# Nanobody substitutions against 7,8-dihydroneopterin aldolase

Our target was 7,8-dihydroneopterin aldolase from Bacteroidota.

Target sequence: MHKVCVNGLEIFAFHGISEEEKKTGTTFILDIEIECNFTKAAYEDNLKYTIDYSQVCSIAEEQMKITSNVVEHVAQRIVNAIYQRFSDIKKVKIKIQKKNPPLNAKLFSVGVEIEQ

Starting nanobody, numbered sequentially along the chain: QVKLEESGGGSVQTGGSLRLTCAASGRGASAYNMGWFRQAPGKEREFVSGILLVRGRTGYADSVKGRFTISRDNAKNTVDLQMNSLKPEDTAIYYCAAFLFPSWRPSVEQIDYWGQGTQVTVSS

The two are predicted to dock like this:
Amino acid sequence: MHKVCVNGLEIFAFHGISEEEKKTGTTFILDIEIECNFTKAAYEDNLKYTIDYSQVCSIAEEQMKITSNVVEHVAQRIVNAIYQRFSDIKKVKIKIQKKNPPLNAKLFSVGVEIEQ
Amino acid sequence: QVKLEESGGGSVQTGGSLRLTCAASGRGASAYNMGWFRQAPGKEREFVSGILLVRGRTGYADSVKGRFTISRDNAKNTVDLQMNSLKPEDTAIYYCAAFLFPSWRPSVEQIDYWGQGTQVTVSS
């Protein structure tokens, strides 16, 4: 099983229901795993035969700039856009965490995870 | 702001073929699944076919299965509907649809963006 990973990608964005969230924004942390087969890239030392994680970061940044009410919505858009950009994907897992959520609780973050 | 533009509609005799194309553009358009609905005079808009980005899964309404084929070109961000063995019952306005709903058979209420529609007329 081969995976290309983007871990701990920090993006400032405005996702949320409340007016304060949409006005102020906060940092979101993204972890993305893409199951694929990069055997040929590993033997031939050629980016052409794998998934370029710099493009994965660009996709995530592009979708995060489009504000959503719930993090589930932007997570689904990122998954879809990854499938749109790259062929031969077996599975995509994304975890998105919102730092400093406006909750009366002591925690680092809240978030969602999709595996499709 | 996703914009959908249909093309390829027209008139054809029973047994003929038509190919519809829908181009999706605008910010975030690459993130949406696509499909086709149709509306005959005096009837409700009904599902025809859908195609998902995740694994390219496709599906069809029973009335068109085996005659219509949906396909997507990710580089162009277009979806095509190849319609073969057309019948007078296929006469309708065909609408391109974009949706985030994760199944190839969304309801009308689950569509995020609609095209303006293209007329398909099948004569006897």

Every structure and binding outcome here came from a computer prediction, and none was measured.

1. We began with Val54 to Ala in the binder's CDR2. According to the prediction, this variant bound worse than the starting design, which remained the incumbent. Valine had rested against the target's Tyr83 and Gln116, while alanine reached only Tyr83. Binder Arg55 gained a hydrogen bond to Tyr83, but that apparently did not make up for the smaller side chain.

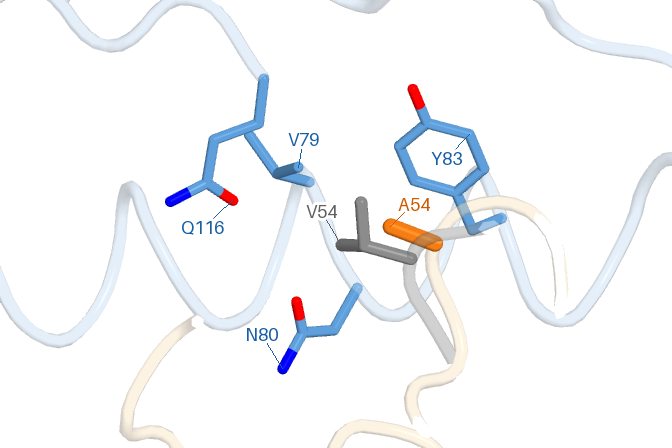
Val54 to Ala near target Tyr83 and Gln116, with the old side chain gray, the new one orange and target residues blue. In every panel, a dashed line is a polar contact in that particular model; the text goes by what most predictions agree on, which may be fewer bonds.

2. Next came Pro102 to Val in CDR3. The likely effect was that binding got neither stronger nor weaker, so proline stayed. Both side chains only grazed the target's Gln116, and exchanging one small nonpolar group for another seemed to matter little.

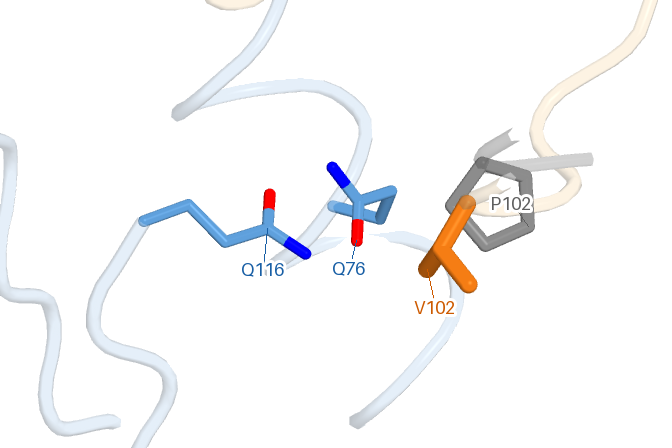
Pro102 to Val, with target Gln76 and Gln116.

3. At the same position we tried Pro102 to Asn. The modelled interaction gained strength, and this design became the incumbent. Asparagine also just brushed the target's Gln116, so the contacts did not explain the gain. Since valine had made no difference, a polar side chain may have mattered more than simply removing proline.

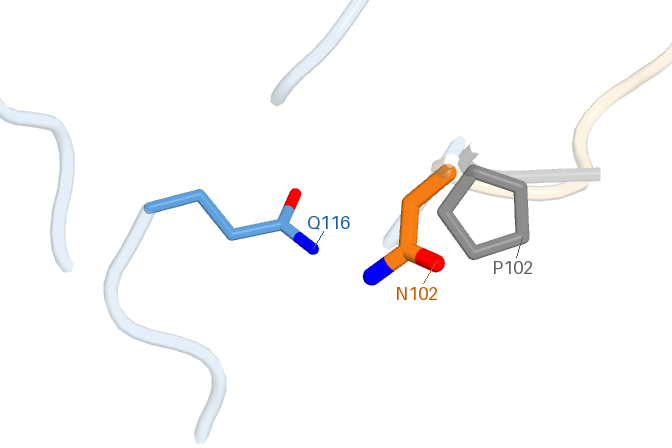
Pro102 to Asn, with target Gln116.

4. For Glu109 to Ser, also in CDR3, the takeaway was that predicted binding held steady, and we kept glutamate. Neither residue made lasting contact with the target, which probably explains why losing the charge had so little effect.

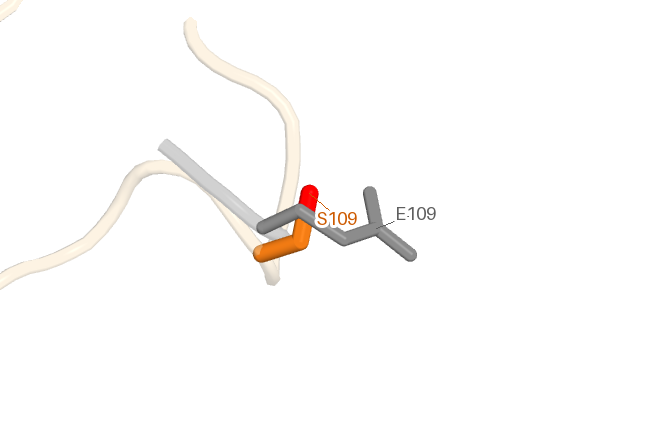
Glu109 to Ser, with no target residue close enough to draw.

5. With Leu53 to Phe in CDR2, predicted affinity went down sharply, and the incumbent stood. Leucine had nestled against Asn80 and Gln84 on a target helix. The phenylalanine variant could not be placed reliably, so we could only infer that a large, rigid ring fitted that space poorly.

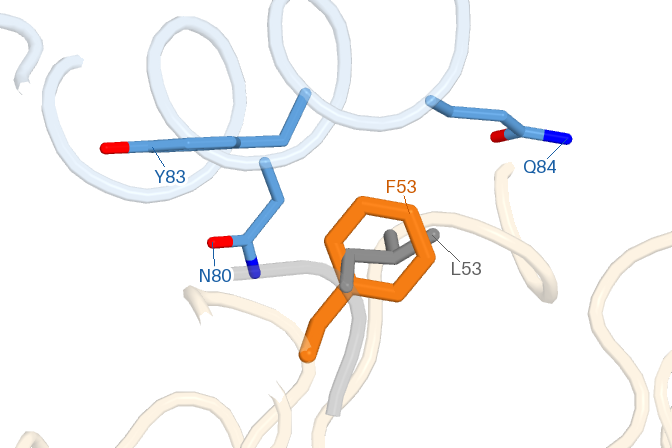
Leu53 to Phe, with target Asn80, Tyr83 and Gln84.

6. We then tried Leu53 to Asn. According to the prediction, it bound far worse than the incumbent, and leucine stayed. Again no dependable binding arrangement emerged. Asparagine is close to leucine in shape but polar, suggesting that the target's Asn80 and Gln84, though polar themselves, were better served by a nonpolar surface lying against them.

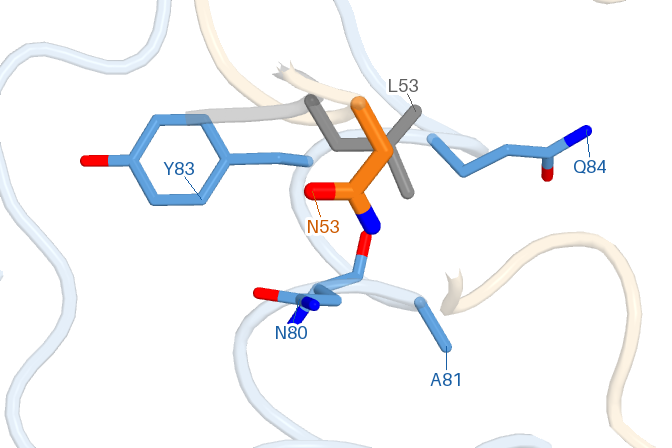
Leu53 to Asn, laid onto the earlier design's pose, with target Asn80, Tyr83 and Gln84.

7. The likely effect of Ala31 to Tyr, in CDR1, was that binding got much weaker, so we kept alanine. It had sat against the target's Arg77 while its backbone hydrogen-bonded to target Asn80. The tyrosine variant's position was uncertain. With the loop so close to the helix, there was probably no room for a ring.

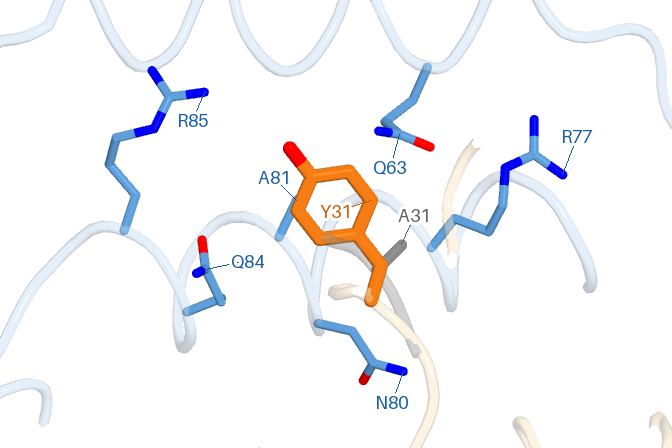
Ala31 to Tyr, with target Arg77, Asn80, Ala81 and Gln84.

8. With Arg55 to Trp in CDR2, the modelled interaction lost a great deal of strength, and arginine stayed. It had donated a hydrogen bond to the backbone of the target's Lys90, whereas the tryptophan variant had no trustworthy placement. A stiff, bulky ring presumably could not stand in for a flexible chain with a charged tip.

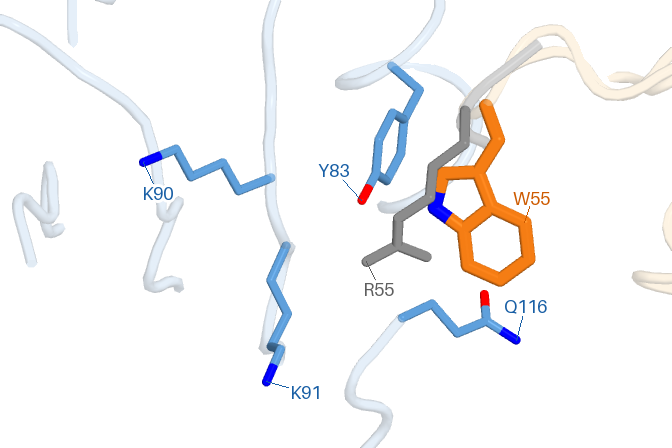
Arg55 to Trp, laid onto the earlier design's pose, with target Tyr83, Lys90 and Lys91.

9. For Leu53 to Ile, the takeaway was that predicted binding deteriorated badly, and the incumbent stood. Isoleucine kept the target's Asn80 and Gln84 and added Tyr83. However, binder Ser30 lost target Gln84, binder Val54 lost target Gln116, and the binder's framework Asn74 lost its hydrogen bond to the Gln84 backbone. Branching nearer the main chain may have displaced these neighbours.

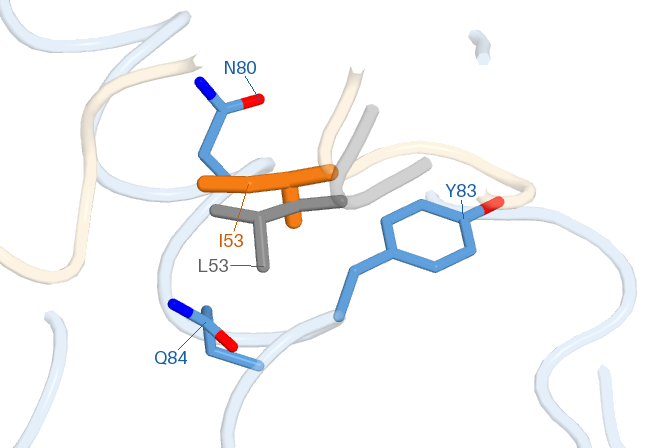
Leu53 to Ile, with target Asn80, Tyr83 and Gln84.

10. With Leu100 to Val in CDR3, predicted affinity went up, and this design became the incumbent. Valine kept leucine's contacts with the target's His73, Gln76 and Arg77, and binder Asn102 now settled against target Gln116. The shorter nonpolar side chain may have let the loop sit closer.

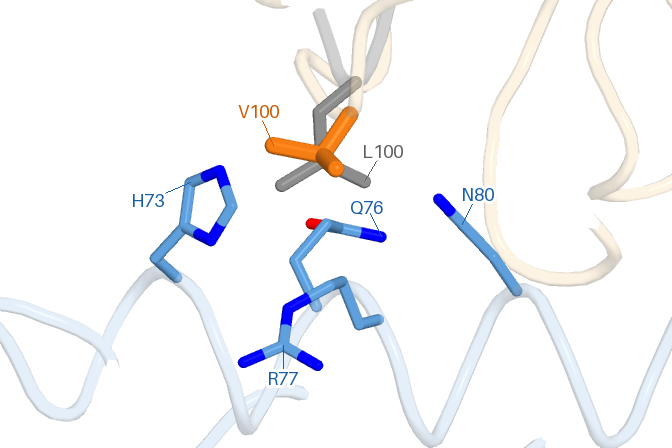
Leu100 to Val, with target His73, Gln76, Arg77 and Asn80.

11. Back in CDR2 we tried Arg55 to Lys. According to the prediction, it bound about as well as the incumbent, so arginine stayed. Lysine preserved the hydrogen bond to the backbone of target Lys90 and also leaned against target Tyr83. Set beside tryptophan, this suggested that either long, positively charged donor would serve.

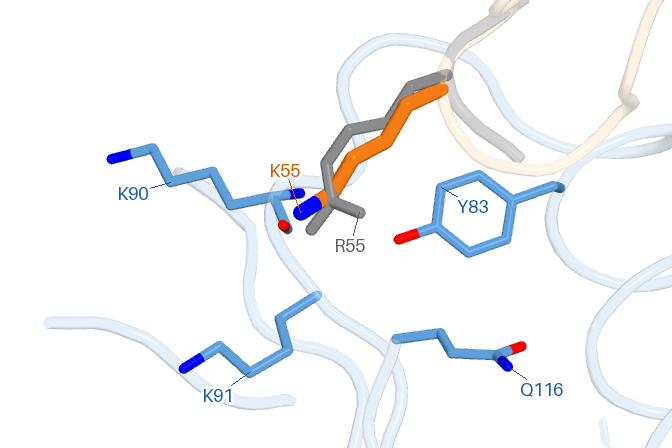
Arg55 to Lys, with target Tyr83, Lys90 and Lys91.

12. The likely effect of Tyr32 to Glu, in CDR1, was that binding got weaker, and we kept tyrosine. It had lain against the target's Arg77, but glutamate held no stable contact despite its complementary charge. A new hydrogen bond from the binder's Asn77 to target Gln84 apparently did not offset the loss of the ring.

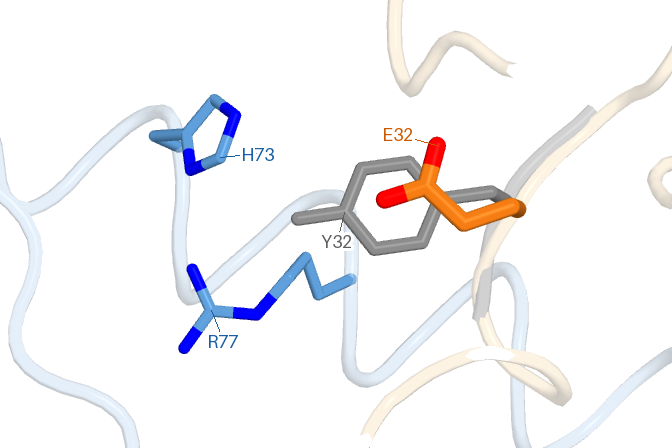
Tyr32 to Glu, with target His73 and Arg77.

13. With Asp112 to Glu in CDR3, the modelled interaction gained strength, giving us a new incumbent. Both acids hydrogen-bonded to the target's His73, so the partner was unchanged. Glutamate's extra methylene may have allowed the same bond with better geometry or less strain.

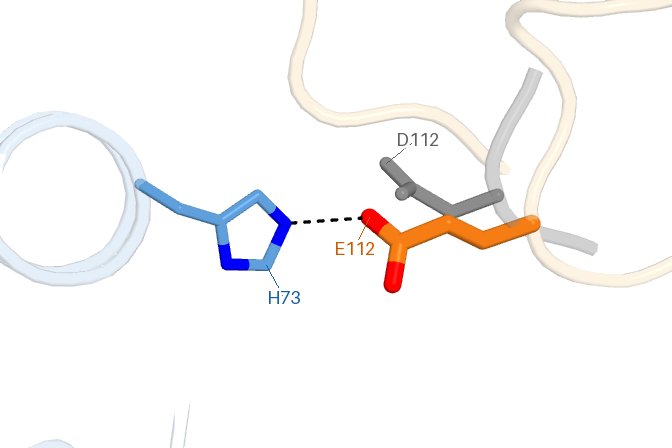
Asp112 to Glu, with target His73.

14. For Val100 to Gln, the takeaway was that predicted binding deteriorated steeply, so valine stayed. Glutamine kept the target's His73 and Gln76 and made a hydrogen bond to Asn80, but gave up Arg77. Both leucine and valine had touched Arg77, and we inferred that compact nonpolar contact was worth more here than an added polar bond.

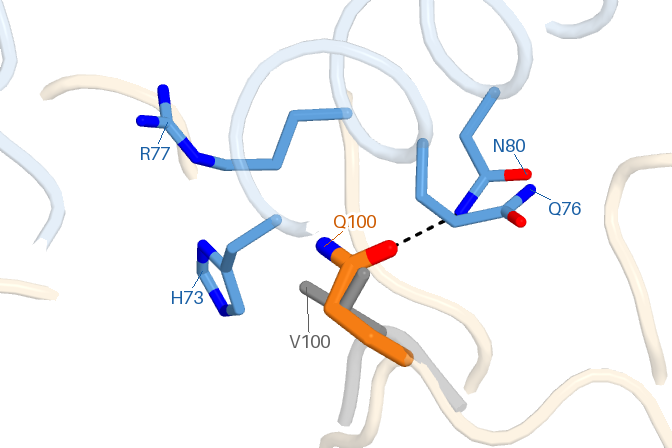
Val100 to Gln, with target His73, Gln76, Arg77 and Asn80.

15. With Tyr32 to Arg, predicted affinity went down, and the incumbent stood. Arginine still touched the target's Arg77 but brought two positive charges together, and binder Val100 lost its own contact with that residue. Since glutamate had also fared worse, an uncharged ring seemed a better partner than either charge.

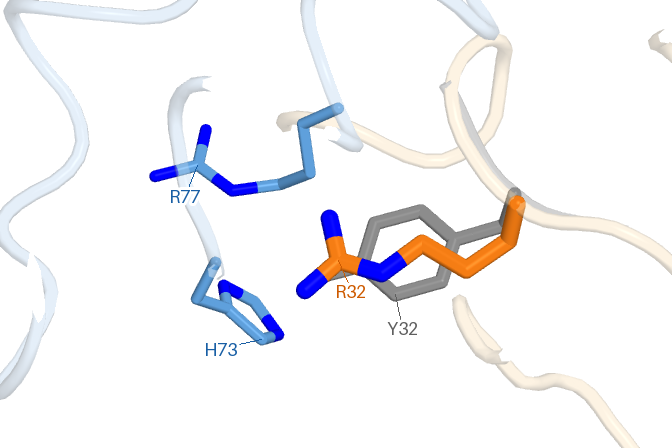
Tyr32 to Arg, with target His73 and Arg77.

16. We next tried Ser30 to Gly in CDR1. According to the prediction, it bound much like the incumbent, and serine stayed. Serine had rested against the target's Gln84, whereas glycine only skimmed Asn80, Ala81 and Gln84. The serine side chain therefore seemed to contribute little.

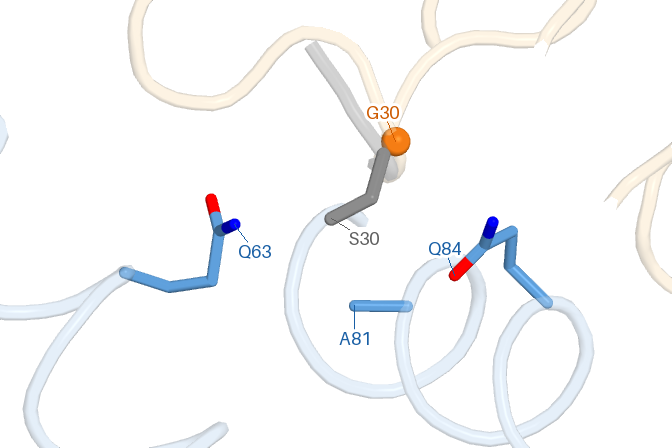
Ser30 to Gly, with target Gln63, Ala81 and Gln84.

17. The likely effect of Gly28 to Thr, in the same loop, was that binding got neither stronger nor weaker, so glycine stayed. It had made glancing contact with the target's Gln63 and Ile66. Threonine met Ile66 more fully, but binder Val100 lost target Gln76, and the two changes may have cancelled.

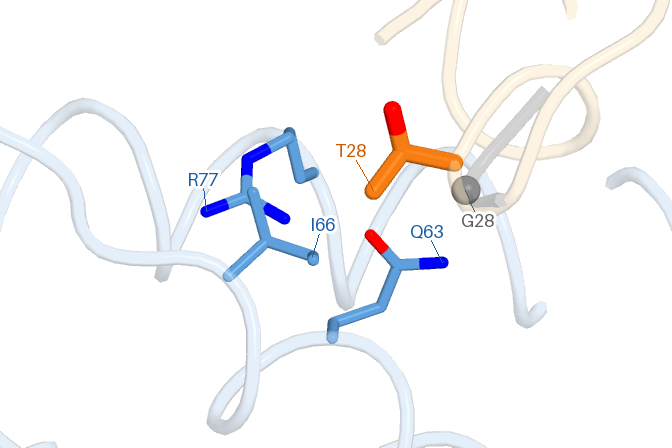
Gly28 to Thr, with target Gln63, Ile66 and Arg77.

18. With Glu112 to Gln, the modelled interaction lost strength, and we kept glutamate. Glutamine still lay against the target's His73 but no longer hydrogen-bonded to it. The two side chains are nearly the same size, and aspartate had also made the bond, so the carboxylate appeared to be what mattered.

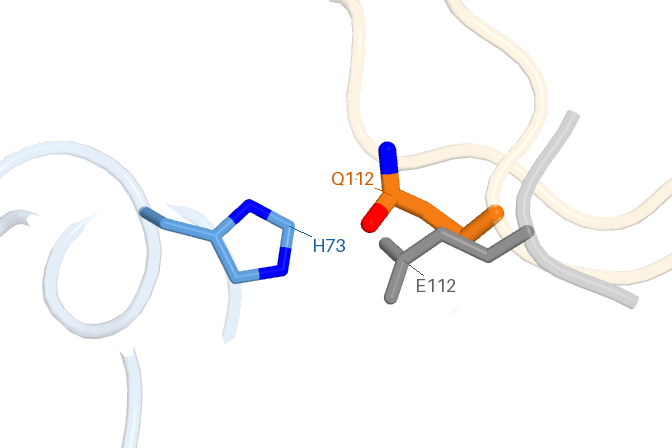
Glu112 to Gln, with target His73.

19. We revisited Leu53 to Ile, now with Val100 and Glu112 in the binder. The takeaway was that predicted binding deteriorated, though less severely than before, and leucine stayed. Isoleucine again added target Tyr83 to Asn80 and Gln84, while binder Val54 lost target Gln116 and binder Asn74 lost its bond to the Gln84 backbone. The repeat supported the idea that leucine's shape kept its neighbours in place.

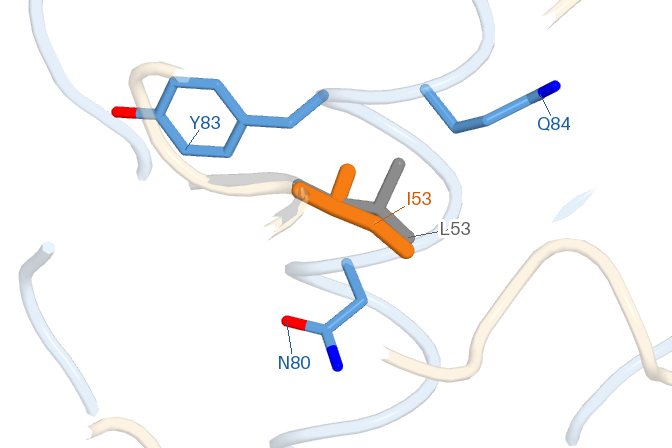
Leu53 to Ile, with target Asn80, Tyr83 and Gln84.

The best design overall was design 13, which carried Pro102 to Asn, Leu100 to Val and Asp112 to Glu, all in CDR3. It was predicted to bind far better than the starting nanobody, with a confidently modelled interface.

Final sequence: QVKLEESGGGSVQTGGSLRLTCAASGRGASAYNMGWFRQAPGKEREFVSGILLVRGRTGYADSVKGRFTISRDNAKNTVDLQMNSLKPEDTAIYYCAAFVFNSWRPSVEQIEYWGQGTQVTVSS

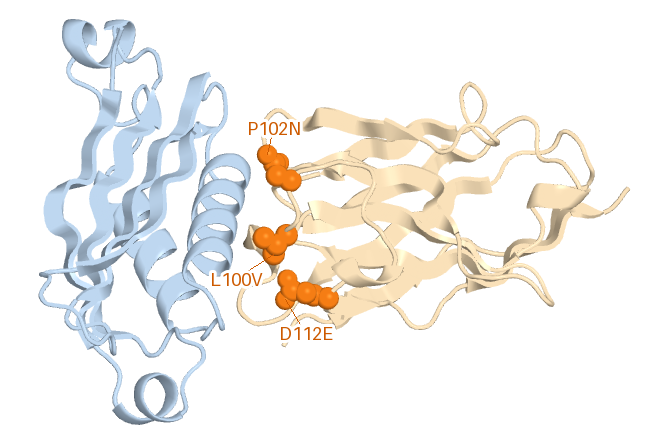
The final complex, with the target pale blue, the binder pale orange and side chains that differ from the start as orange spheres.

So what did this target want? The predictions favored a close fit along its helix from His73 to Gln84. In the binder, that meant leucine at 53 against target Asn80 and Gln84, a small alanine at 31 and an uncharged tyrosine at 32 against Arg77, and a compact valine at 100 against His73, Gln76 and Arg77. Binder Arg27 and Asn74, never varied, contacted the target's Lys65 and Ile66, and its Gln84, respectively.

Around that core, the predictions favored valine at binder position 54 to reach target Tyr83 and Gln116, arginine or lysine at 55 for the Lys90 backbone, asparagine at 102 beside Gln116, and glutamate at 112 for His73. Binder positions 28, 30 and 109 tolerated the substitutions tried. The predictions argued against bulky rings at 31, 53 and 55, polar amides at 53 and 100, isoleucine at 53, either charge at 32, trimming 54 to alanine, and neutralizing the acid at 112.